Side-chain chemistry of a minibinder against a glutaredoxin domain-containing protein

The site on this glutaredoxin domain-containing protein posed a problem of mixed chemistry. Threonine, proline, cysteine and tyrosine lined one part, a helix rich in charges formed another, and a nearby loop offered methionine and valine. A binder had to cover the nonpolar groups while leaving the polar ones either a partner or access to water.

Target sequence, possibly one domain of the protein: MTVKVYSTPTCPYCKLAKEWLTQKGVKFQDINVAEDEAARDEMIEKSGQMGVPVIMIGEKIIVGFDLKALEEALKEAPEE

Starting minibinder, 85 residues: GPSKEAEEKIAELGISVALLAKEDEKEATKKAKKWVEENKDDEDAWEKIAEKIIKENAKKYSEKKQKIFEKTFKEMFKEAIKALQ

Computed backbone of the complex, before any changes:
């Protein structure tokens, strides 16, 4: 299962999202889009908007700290 | 001062402006707060601010993406104004 979090260091909901994933024991790649323009463009392209956080779980894209969507995505993600 | 929810919504708007315009997040959030507070009762005014942000900072993106960004900023303004009230 591949998990990416597109975030900025000061974003409050990004911090909450990363804390929640850590609490669930989910490993993730933290991608700082404030410093990485290519990653920011990727986030915008895949999510269709420019806000953070964006959380990718496998092929699913969750915009914002949406607990219901995050829980559903974790249930459906096969082990890779 | 504004509620915690209003502060969070204004910060989201400011961070998005900072990302698009490559500005400091704190300075962009100050601008966002000013825009929301000064224009909360004037939908035409804050919609024009959203359009200006896109015109000034999003030209490298396609017209389709520019329209999506504009719609997203307008929604972020709306949510921040709602939370402020």
């Amino acid at each position: 299962m591949t998990v990416k979090v597109y975030s900025t260091p000061t974003c409050p909901y990004c911090k909450l999202a990363k804390e929640w994933l850590t609490q669930k024991g989910v490993k993730f790649q933290d991608i700082n889009v404030a410093e990485d323009e290519a990653a920011r463009d990727e986030m915008i392209e895949k999510s269709g908007q420019m806000g953070v956080p964006v959380i990718m779980i496998g092929e699913k894209i969750i915009v914002g700290f949406d607990l219901k969507a995050l829980e559903e995505a974790l249930k459906e993600a096969p082990e890779e | 001062g504004p509620s915690k929810e209003a502060e969070e919504k204004i910060a989201e708007l400011g961070i998005s402006v900072a990302l698009l315009a490559k500005e400091d997040e704190k300075e962009a959030t100050k601008k966002a707060k000013k825009w929301v507070e000064e224009n909360k009762d004037d939908e035409d005014a804050w919609e024009k601010i959203a359009e200006k942000i896109i015109k000034e900072n999003a030209k490298k993106y396609s017209e389709k993406k520019q329209k999506i960004f504009e719609k997203t900023f307008k929604e972020m303004f709306k949510e921040a104004i709602k939370a402020l009230q």

Every structure and binding effect here was computed, and however believable, none was measured.

In the starting model, the binder's first helix ran past target Tyr13, Cys11, Met50 and Val33. Its second helix reached target Thr8 and Thr10, and its fourth lay against target Ile44, Glu45 and Met50. Each step made two mutations in the incumbent, the best binder so far, and was judged against it. Residues belong to the binder unless labelled as the target's.

Step 1. Ile15Gln with Glu25His was inferior by the score, and the starting design stayed. Ile15 had rested against target Cys11, while Glu25, in the second helix, had hydrogen-bonded to target Thr8 and Thr10. The variant could not be placed reliably. Losing either a nonpolar contact or a carboxylate suited to hydroxyl partners could have been responsible.

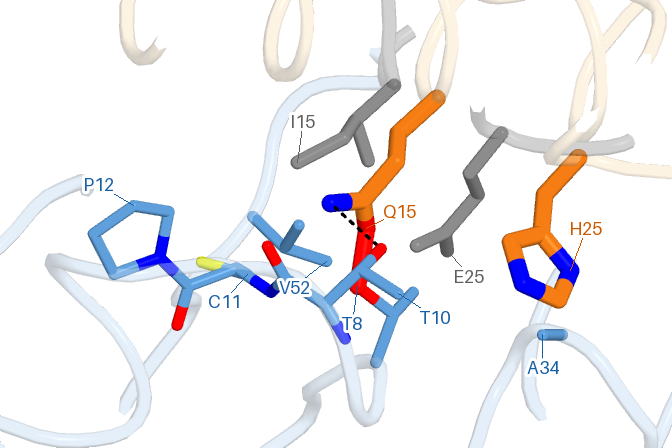
Ile15Gln and Glu25His near target Thr8, Thr10 and Cys11, with old side chains gray, new ones orange and target residues blue. Throughout, dashed lines are the polar contacts of just the one model drawn; the text counts only contacts that most of the models share.

Step 2. Glu12Gln with Thr72Asn was predicted to be harmless, but offered no gain and was not kept. Gln12, in the first helix, stayed against target Tyr13 and added a hydrogen bond to the backbone of target Val52. In the fourth helix, Asn72 gave up threonine's packing on target Met50 and only grazed target Gln49. Glu25 also lost its bond to target Thr8, so gains and losses may have cancelled.

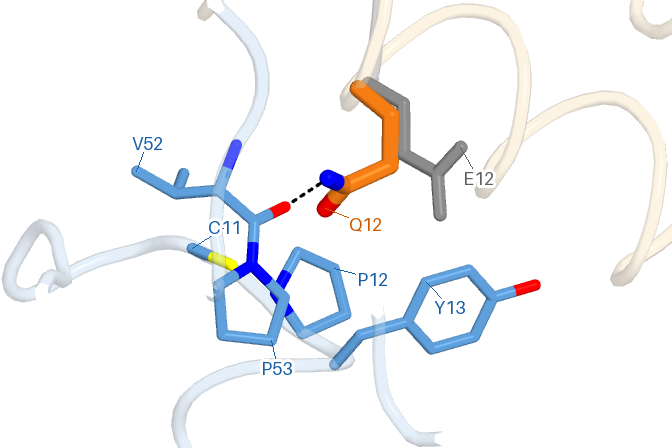
Glu12Gln beside target Tyr13 and Val52.

Step 3. Glu25Tyr and Ile68Lys together were predicted to be harmful and were dropped. Ile68, in the fourth helix, had only brushed target Gly48, whereas Glu25 had bonded to target Thr8 and Thr10. No dependable complex emerged. A bulky ring seemed a poor substitute for that carboxylate, although the new lysine could also have contributed.

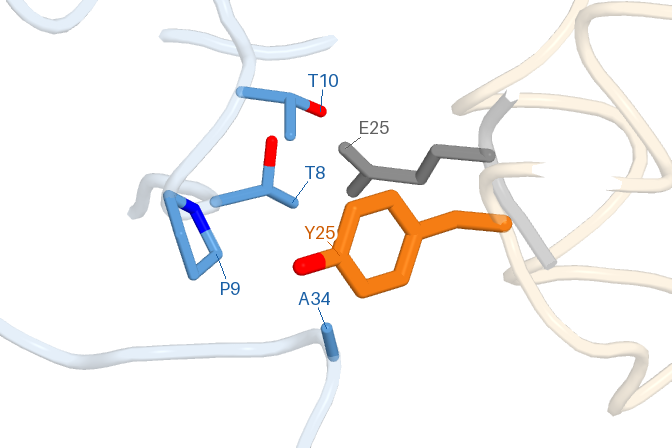
Glu25Tyr with target Thr8, Pro9 and Thr10.

Step 4. Leu19Phe with Lys65Thr was far inferior by the score. Leu19 had reached from the first helix into a patch formed by target Thr8, Val33, Ala34, Arg40 and Val52, and Lys65, in the fourth, had made a salt bridge to target Glu45. The variant's binding mode was uncertain. Phenylalanine may have crowded the patch, while threonine had no charge to maintain the bridge.

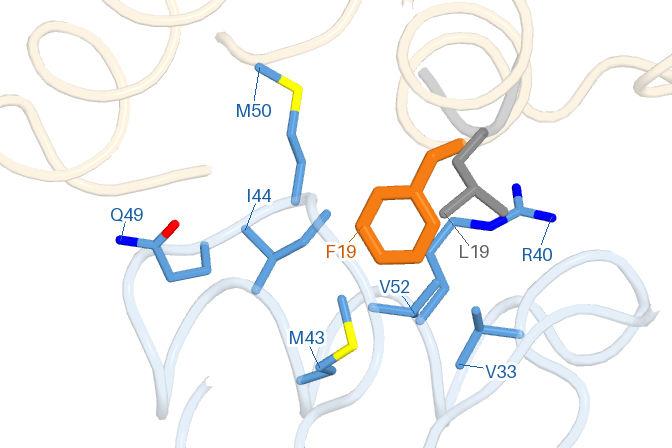
Leu19Phe among target Val33, Arg40, Ile44 and Val52.

Step 5. Thr29Ile with Lys65Arg was far superior by the score and became the incumbent. Position 29, in the second helix, went from no stable contact to a light touch on target Thr10. Arg65 exchanged lysine's bridge to target Glu45 for one to target Asp41 and lay against target Ile44. Elsewhere, Leu20 gained packing on target Met50, and Ile68 on target Ile44 and Gln49, while Lys60 lost its bridge to target Glu37 and Tyr61 let go of target Asp41 and Ile44. Arginine's reach and broad charged group plausibly favored this rearrangement, but neither mutation was tested alone.

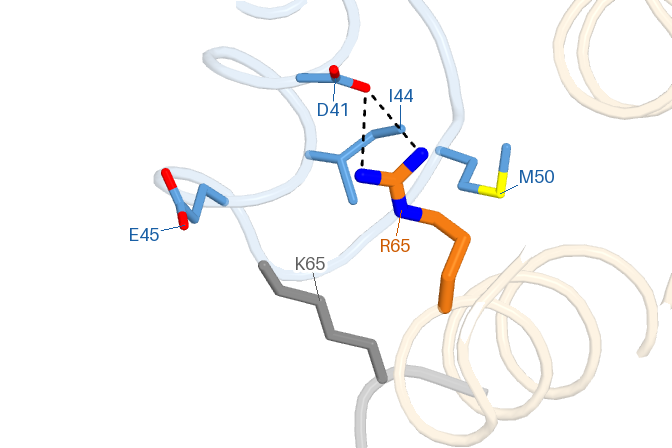
Lys65Arg beside target Asp41, Ile44 and Glu45.

Step 6. Glu5Arg with Ala11Glu, both in the first helix, was predicted to be very harmful. Position 5 lost its faint contact with target Tyr13. Ala11 had fitted against target Pro12, which Glu11 hardly reached, and Glu25 lost its packing on target Thr8 and Thr10 and its bond to the latter's backbone. A long, charged side chain facing proline may have unsettled this end of the interface.

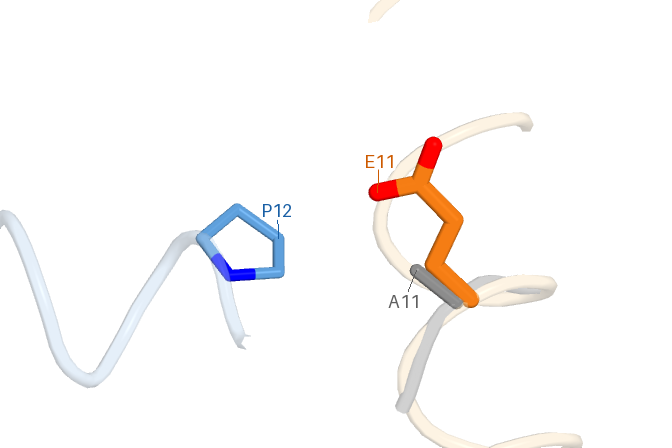
Ala11Glu next to target Pro12.

Step 7. Glu12Leu and Ile15Phe gave a design much inferior to the incumbent by the score. Glu12 had lain against target Tyr13, and Ile15 against target Thr8 and Cys11. With no trustworthy arrangement for the variant, crowding by the new ring remained a guess. Adding hydrophobic bulk to this face of the first helix was evidently not enough.

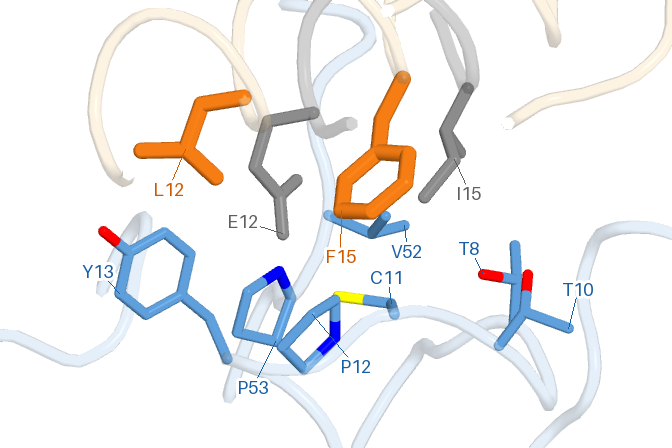
Glu12Leu and Ile15Phe near target Thr8, Cys11 and Tyr13.

Step 8. Glu12Tyr with Arg65Met was predicted to be strongly harmful. The mutations replaced a glutamate lying on target Tyr13 and the arginine that engaged target Asp41 and Ile44, and the resulting complex was too uncertain to interpret. Methionine could in principle cover isoleucine but could not form a salt bridge, a likely cost that was inseparable from any effect of the tyrosine.

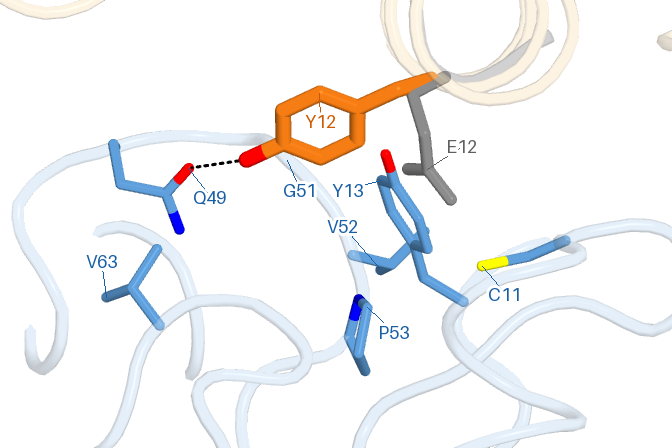
Glu12Tyr among target Cys11, Tyr13 and Val52.

Step 9. Glu8Asp with Ser16Val was predicted to be helpful, and both first-helix mutations were carried forward. Asp8 kept the packing on target Pro12 and Tyr13 but lacked glutamate's hydrogen bond to the tyrosine. Val16 settled against target Met50, which serine had only skimmed. Leu19 gained contact with target Ala34, while Glu25 lost its packing on target Thr8. Giving the methionine a nonpolar neighbor was the likeliest benefit, although this step did not isolate it.

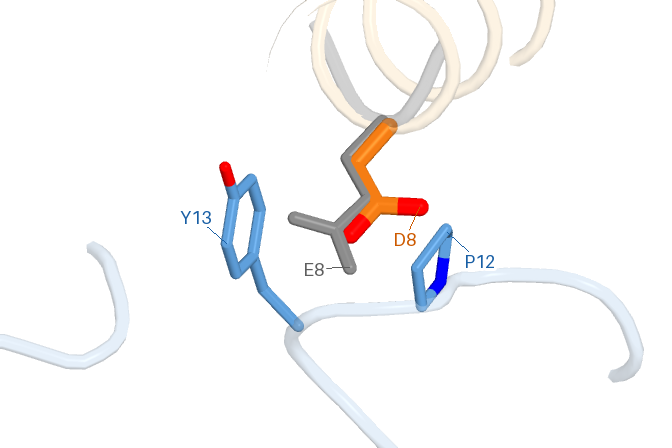
Glu8Asp beside target Pro12 and Tyr13.

Step 10. Ala11Thr with Glu12Met was about level by the score, leaving the incumbent in place. Thr11 traded alanine's packing on target Pro12 for glancing contacts with target Thr10 and Pro12. Met12 spread over target Cys11, Pro12, Tyr13 and Val52 but gave up glutamate's bond to the backbone of target Tyr13. Asp8 lost its packing on that tyrosine, and the Leu19 backbone gained a hydrogen bond to target Arg40. These exchanges apparently balanced.

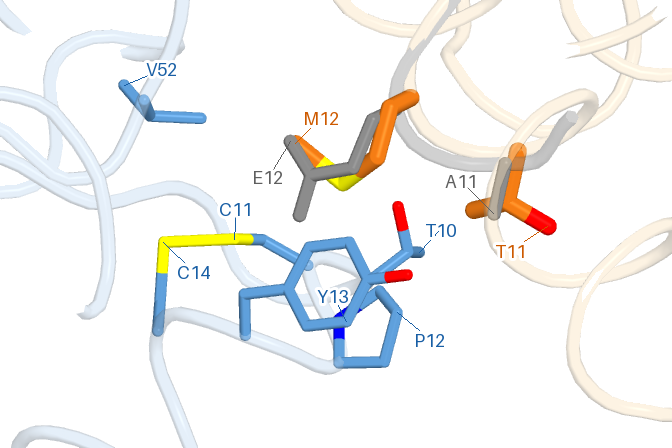
Ala11Thr and Glu12Met near target Thr10, Pro12 and Tyr13.

Step 11. Glu12Met with Asp41Asn was predicted to be harmless, without earning adoption. The binder's own residue 41 sat in a loop and made no lasting target contact in either form, which gave a cleaner view of Met12. It again covered target Cys11, Pro12, Tyr13 and Val52, suggesting that wider nonpolar contact roughly repaid the lost hydrogen bond.

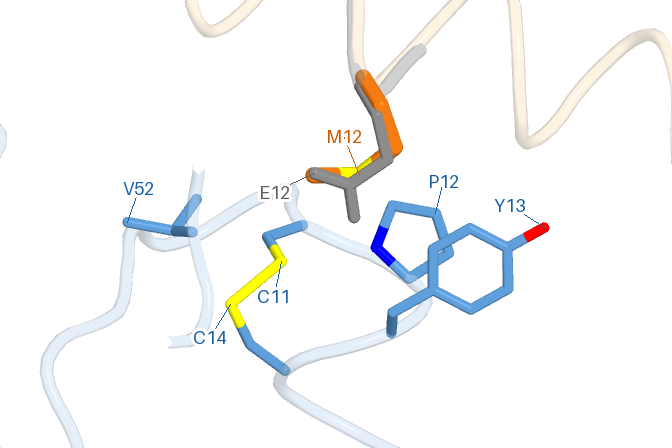
Glu12Met among target Cys11, Pro12, Tyr13 and Val52.

Step 12. Lys22Ala with Phe69Met came out inferior by the score. Lys22, in the loop after the first helix, had paired with target Glu37 while sitting near the like charge of target Arg40, and alanine engaged neither. In the fourth helix, Met69 contacted target Met50 as phenylalanine had. The cost could have come from the missing salt bridge or from losing an aromatic face, often a good partner for methionine sulfur.

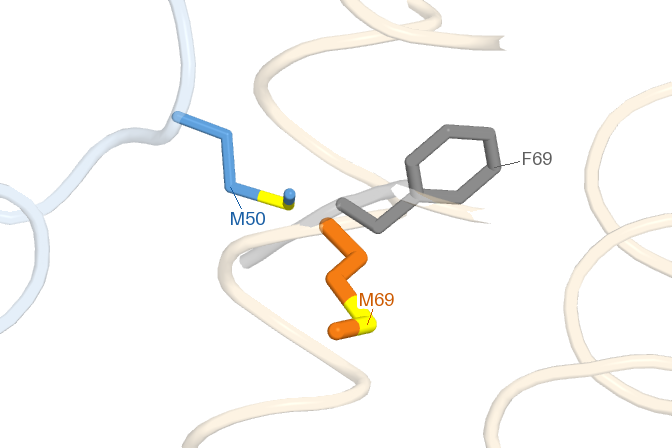
Phe69Met beside target Met50.

Step 13. For Arg65His with Thr72Leu, the predicted effect was very harmful. Arg65 had held target Asp41 and Ile44, and Thr72 in this incumbent both touched target Met50 and hydrogen-bonded to its backbone. The variant found no convincing placement. Histidine is shorter than arginine and mostly neutral, and leucine lacks a hydroxyl, so both polar links were probably forfeited.

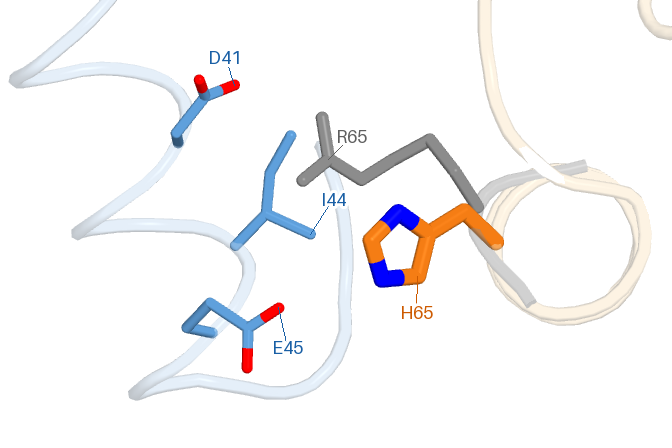
Arg65His near target Asp41, Ile44 and Glu45, with the variant laid onto the incumbent's pose.

Step 14. Lys22Arg with Phe69Met was inferior by the score. Arg22 preserved both the bridge to target Glu37 and the proximity to target Arg40, and Met69 still lay on target Met50, so the contacts did not explain the result. Sharing Phe69Met with step 12 cast suspicion on the loss of the ring, without proving it responsible.

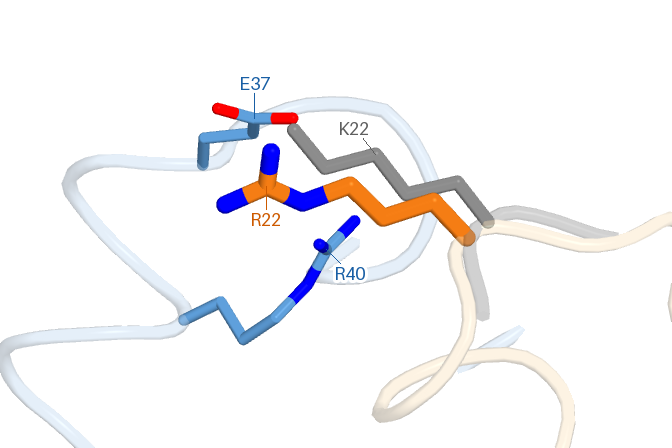
Lys22Arg with target Glu37 and Arg40.

Step 15. Lys22Thr and Ile68Gln were jointly predicted to be severely harmful. Thr22 lost the bridge to target Glu37 and scarcely met target Arg40. Gln68 left target Ile44 and Gln49 for a slight touch on target Gly48. Arg65 also lost its bridge to target Asp41, and Thr72 its hold on target Met50. New contacts from Lys60 to target Glu37 and Phe69 to target Ile44 did not compensate. Ile68 may therefore have helped seat the fourth helix.

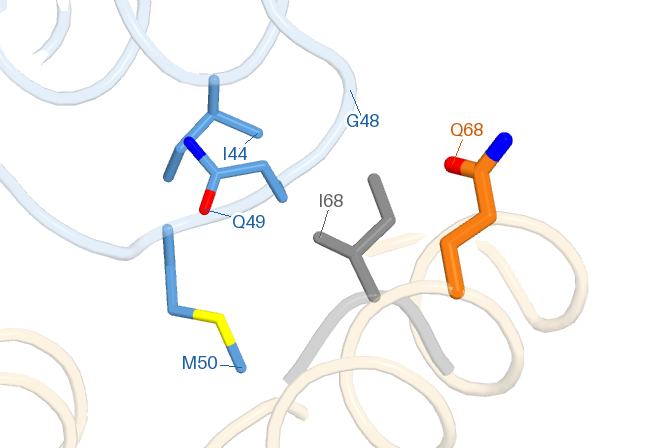
Ile68Gln near target Ile44, Gly48 and Gln49.

Step 16. Ile15Met with Leu19Glu was, by the score, far inferior. Ile15 had covered target Thr8 and Cys11, and Leu19 had nestled among target Thr8, Val33, Ala34 and Arg40. The new contacts could not be established. Even with an arginine nearby, moving a carboxylate from water into that largely nonpolar patch was probably costly.

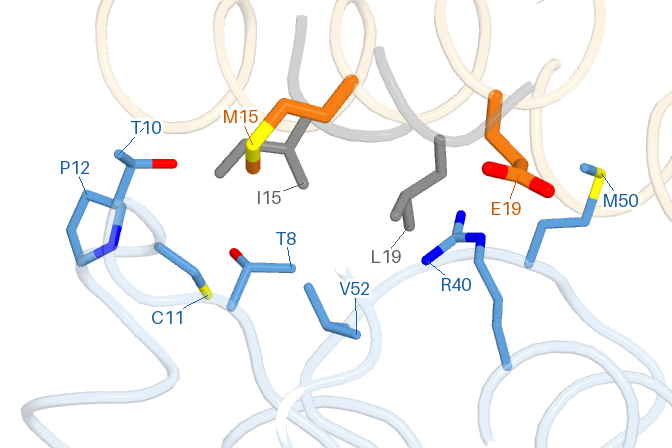
Ile15Met and Leu19Glu among target Thr8, Cys11, Arg40 and Val52.

Step 17. Ile15Ser with Phe69Ile was predicted to be highly harmful. Ser15 only brushed target Thr8, Cys11 and Val52, where isoleucine had packed against the first two. Ile69 retained just a trace of phenylalanine's contact with target Met50. Both replacements were smaller and appeared to leave separate parts of the interface underfilled.

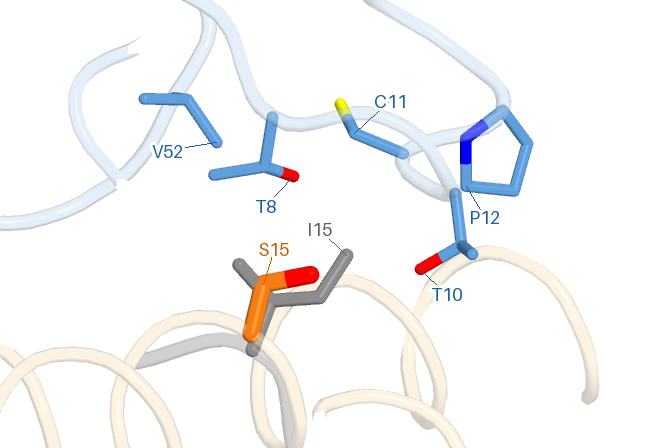
Ile15Ser beside target Thr8, Cys11 and Val52.

Step 18. Ile15Met with Lys22Arg was greatly inferior by the score. Met15 stayed on target Cys11 but shifted from target Thr8 to Thr10, while Arg22 kept lysine's charged neighbors. Leu19 lost contact with target Thr8, and Glu25 lost its packing on target Thr10 and its bond to that residue's backbone. Flexible methionine may have disturbed neighbors that branched isoleucine accommodated, though the arginine could not be cleared.

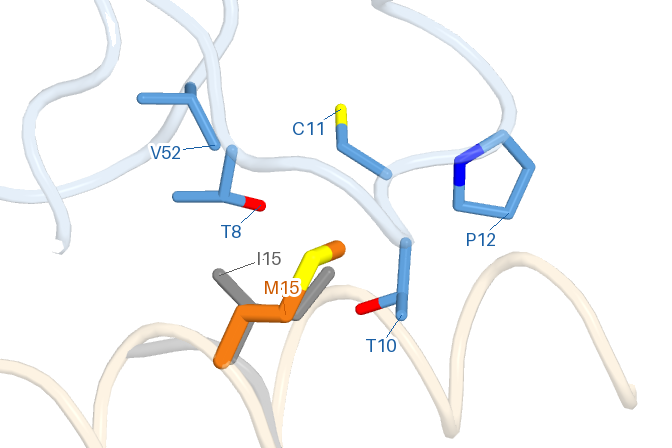
Ile15Met near target Thr8, Thr10 and Cys11.

Step 19. Arg65Glu with Ile68Lys was predicted to be very harmful, and the incumbent stood. Arg65 had paired with target Asp41, and Ile68 had rested on target Ile44 and Gln49. No reliable geometry was obtained for the variant. Glutamate would be expected to repel target Asp41 and Glu45, while lysine brought a charge to a nonpolar contact.

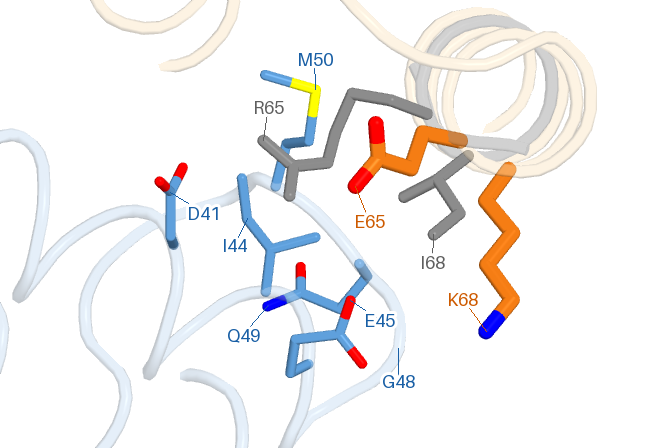
Arg65Glu and Ile68Lys near target Asp41, Ile44, Glu45 and Gln49, with the variant laid onto the incumbent's pose.

The best design was the one from step 9, carrying Glu8Asp, Ser16Val, Thr29Ile and Lys65Arg. It was far superior to the start by the score, and its interface was predicted with confidence.

Final sequence: GPSKEAEDKIAELGIVVALLAKEDEKEAIKKAKKWVEENKDDEDAWEKIAEKIIKENAKKYSEKRQKIFEKTFKEMFKEAIKALQ

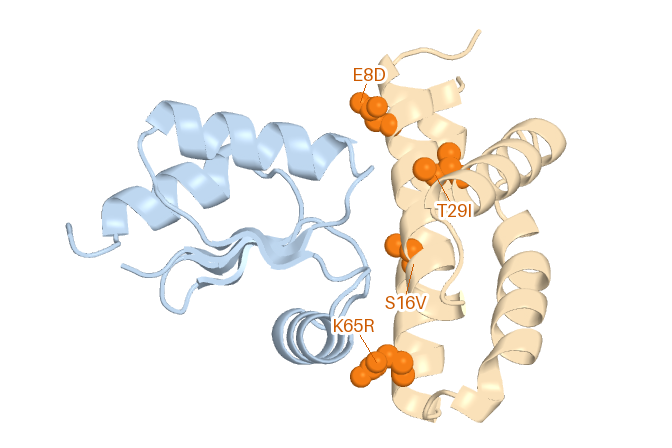
The whole final complex, with the target pale blue, the binder pale orange and side chains that differ from the start as orange spheres.

Because mutations came in pairs, preferences at single positions remained inferences. The predictions favored a closely fitted nonpolar center: Ile15 against target Thr8 and Cys11, Leu19 in the patch around target Val33, and Val16, Leu20, Phe69 and Thr72 gathered around target Met50. Small Ala11 suited target Pro12, and Ile68 suited target Ile44 and Gln49.

Around that center they favored matched polar groups: a carboxylate at 25 for target Thr8 and Thr10, lysine at 22 for target Glu37, arginine at 65 for target Asp41, and a hydroxyl at 72 for the backbone of target Met50. Position 12 accepted glutamate, glutamine or methionine, whereas leucine and tyrosine appeared there only in disfavored pairs. The predictions argued against aromatic or polar replacements at 15 and 19, methionine at 15, an acid at 11, polar side chains at 68, removal of the ring at 69, and loss of positive charge at 22 or 65.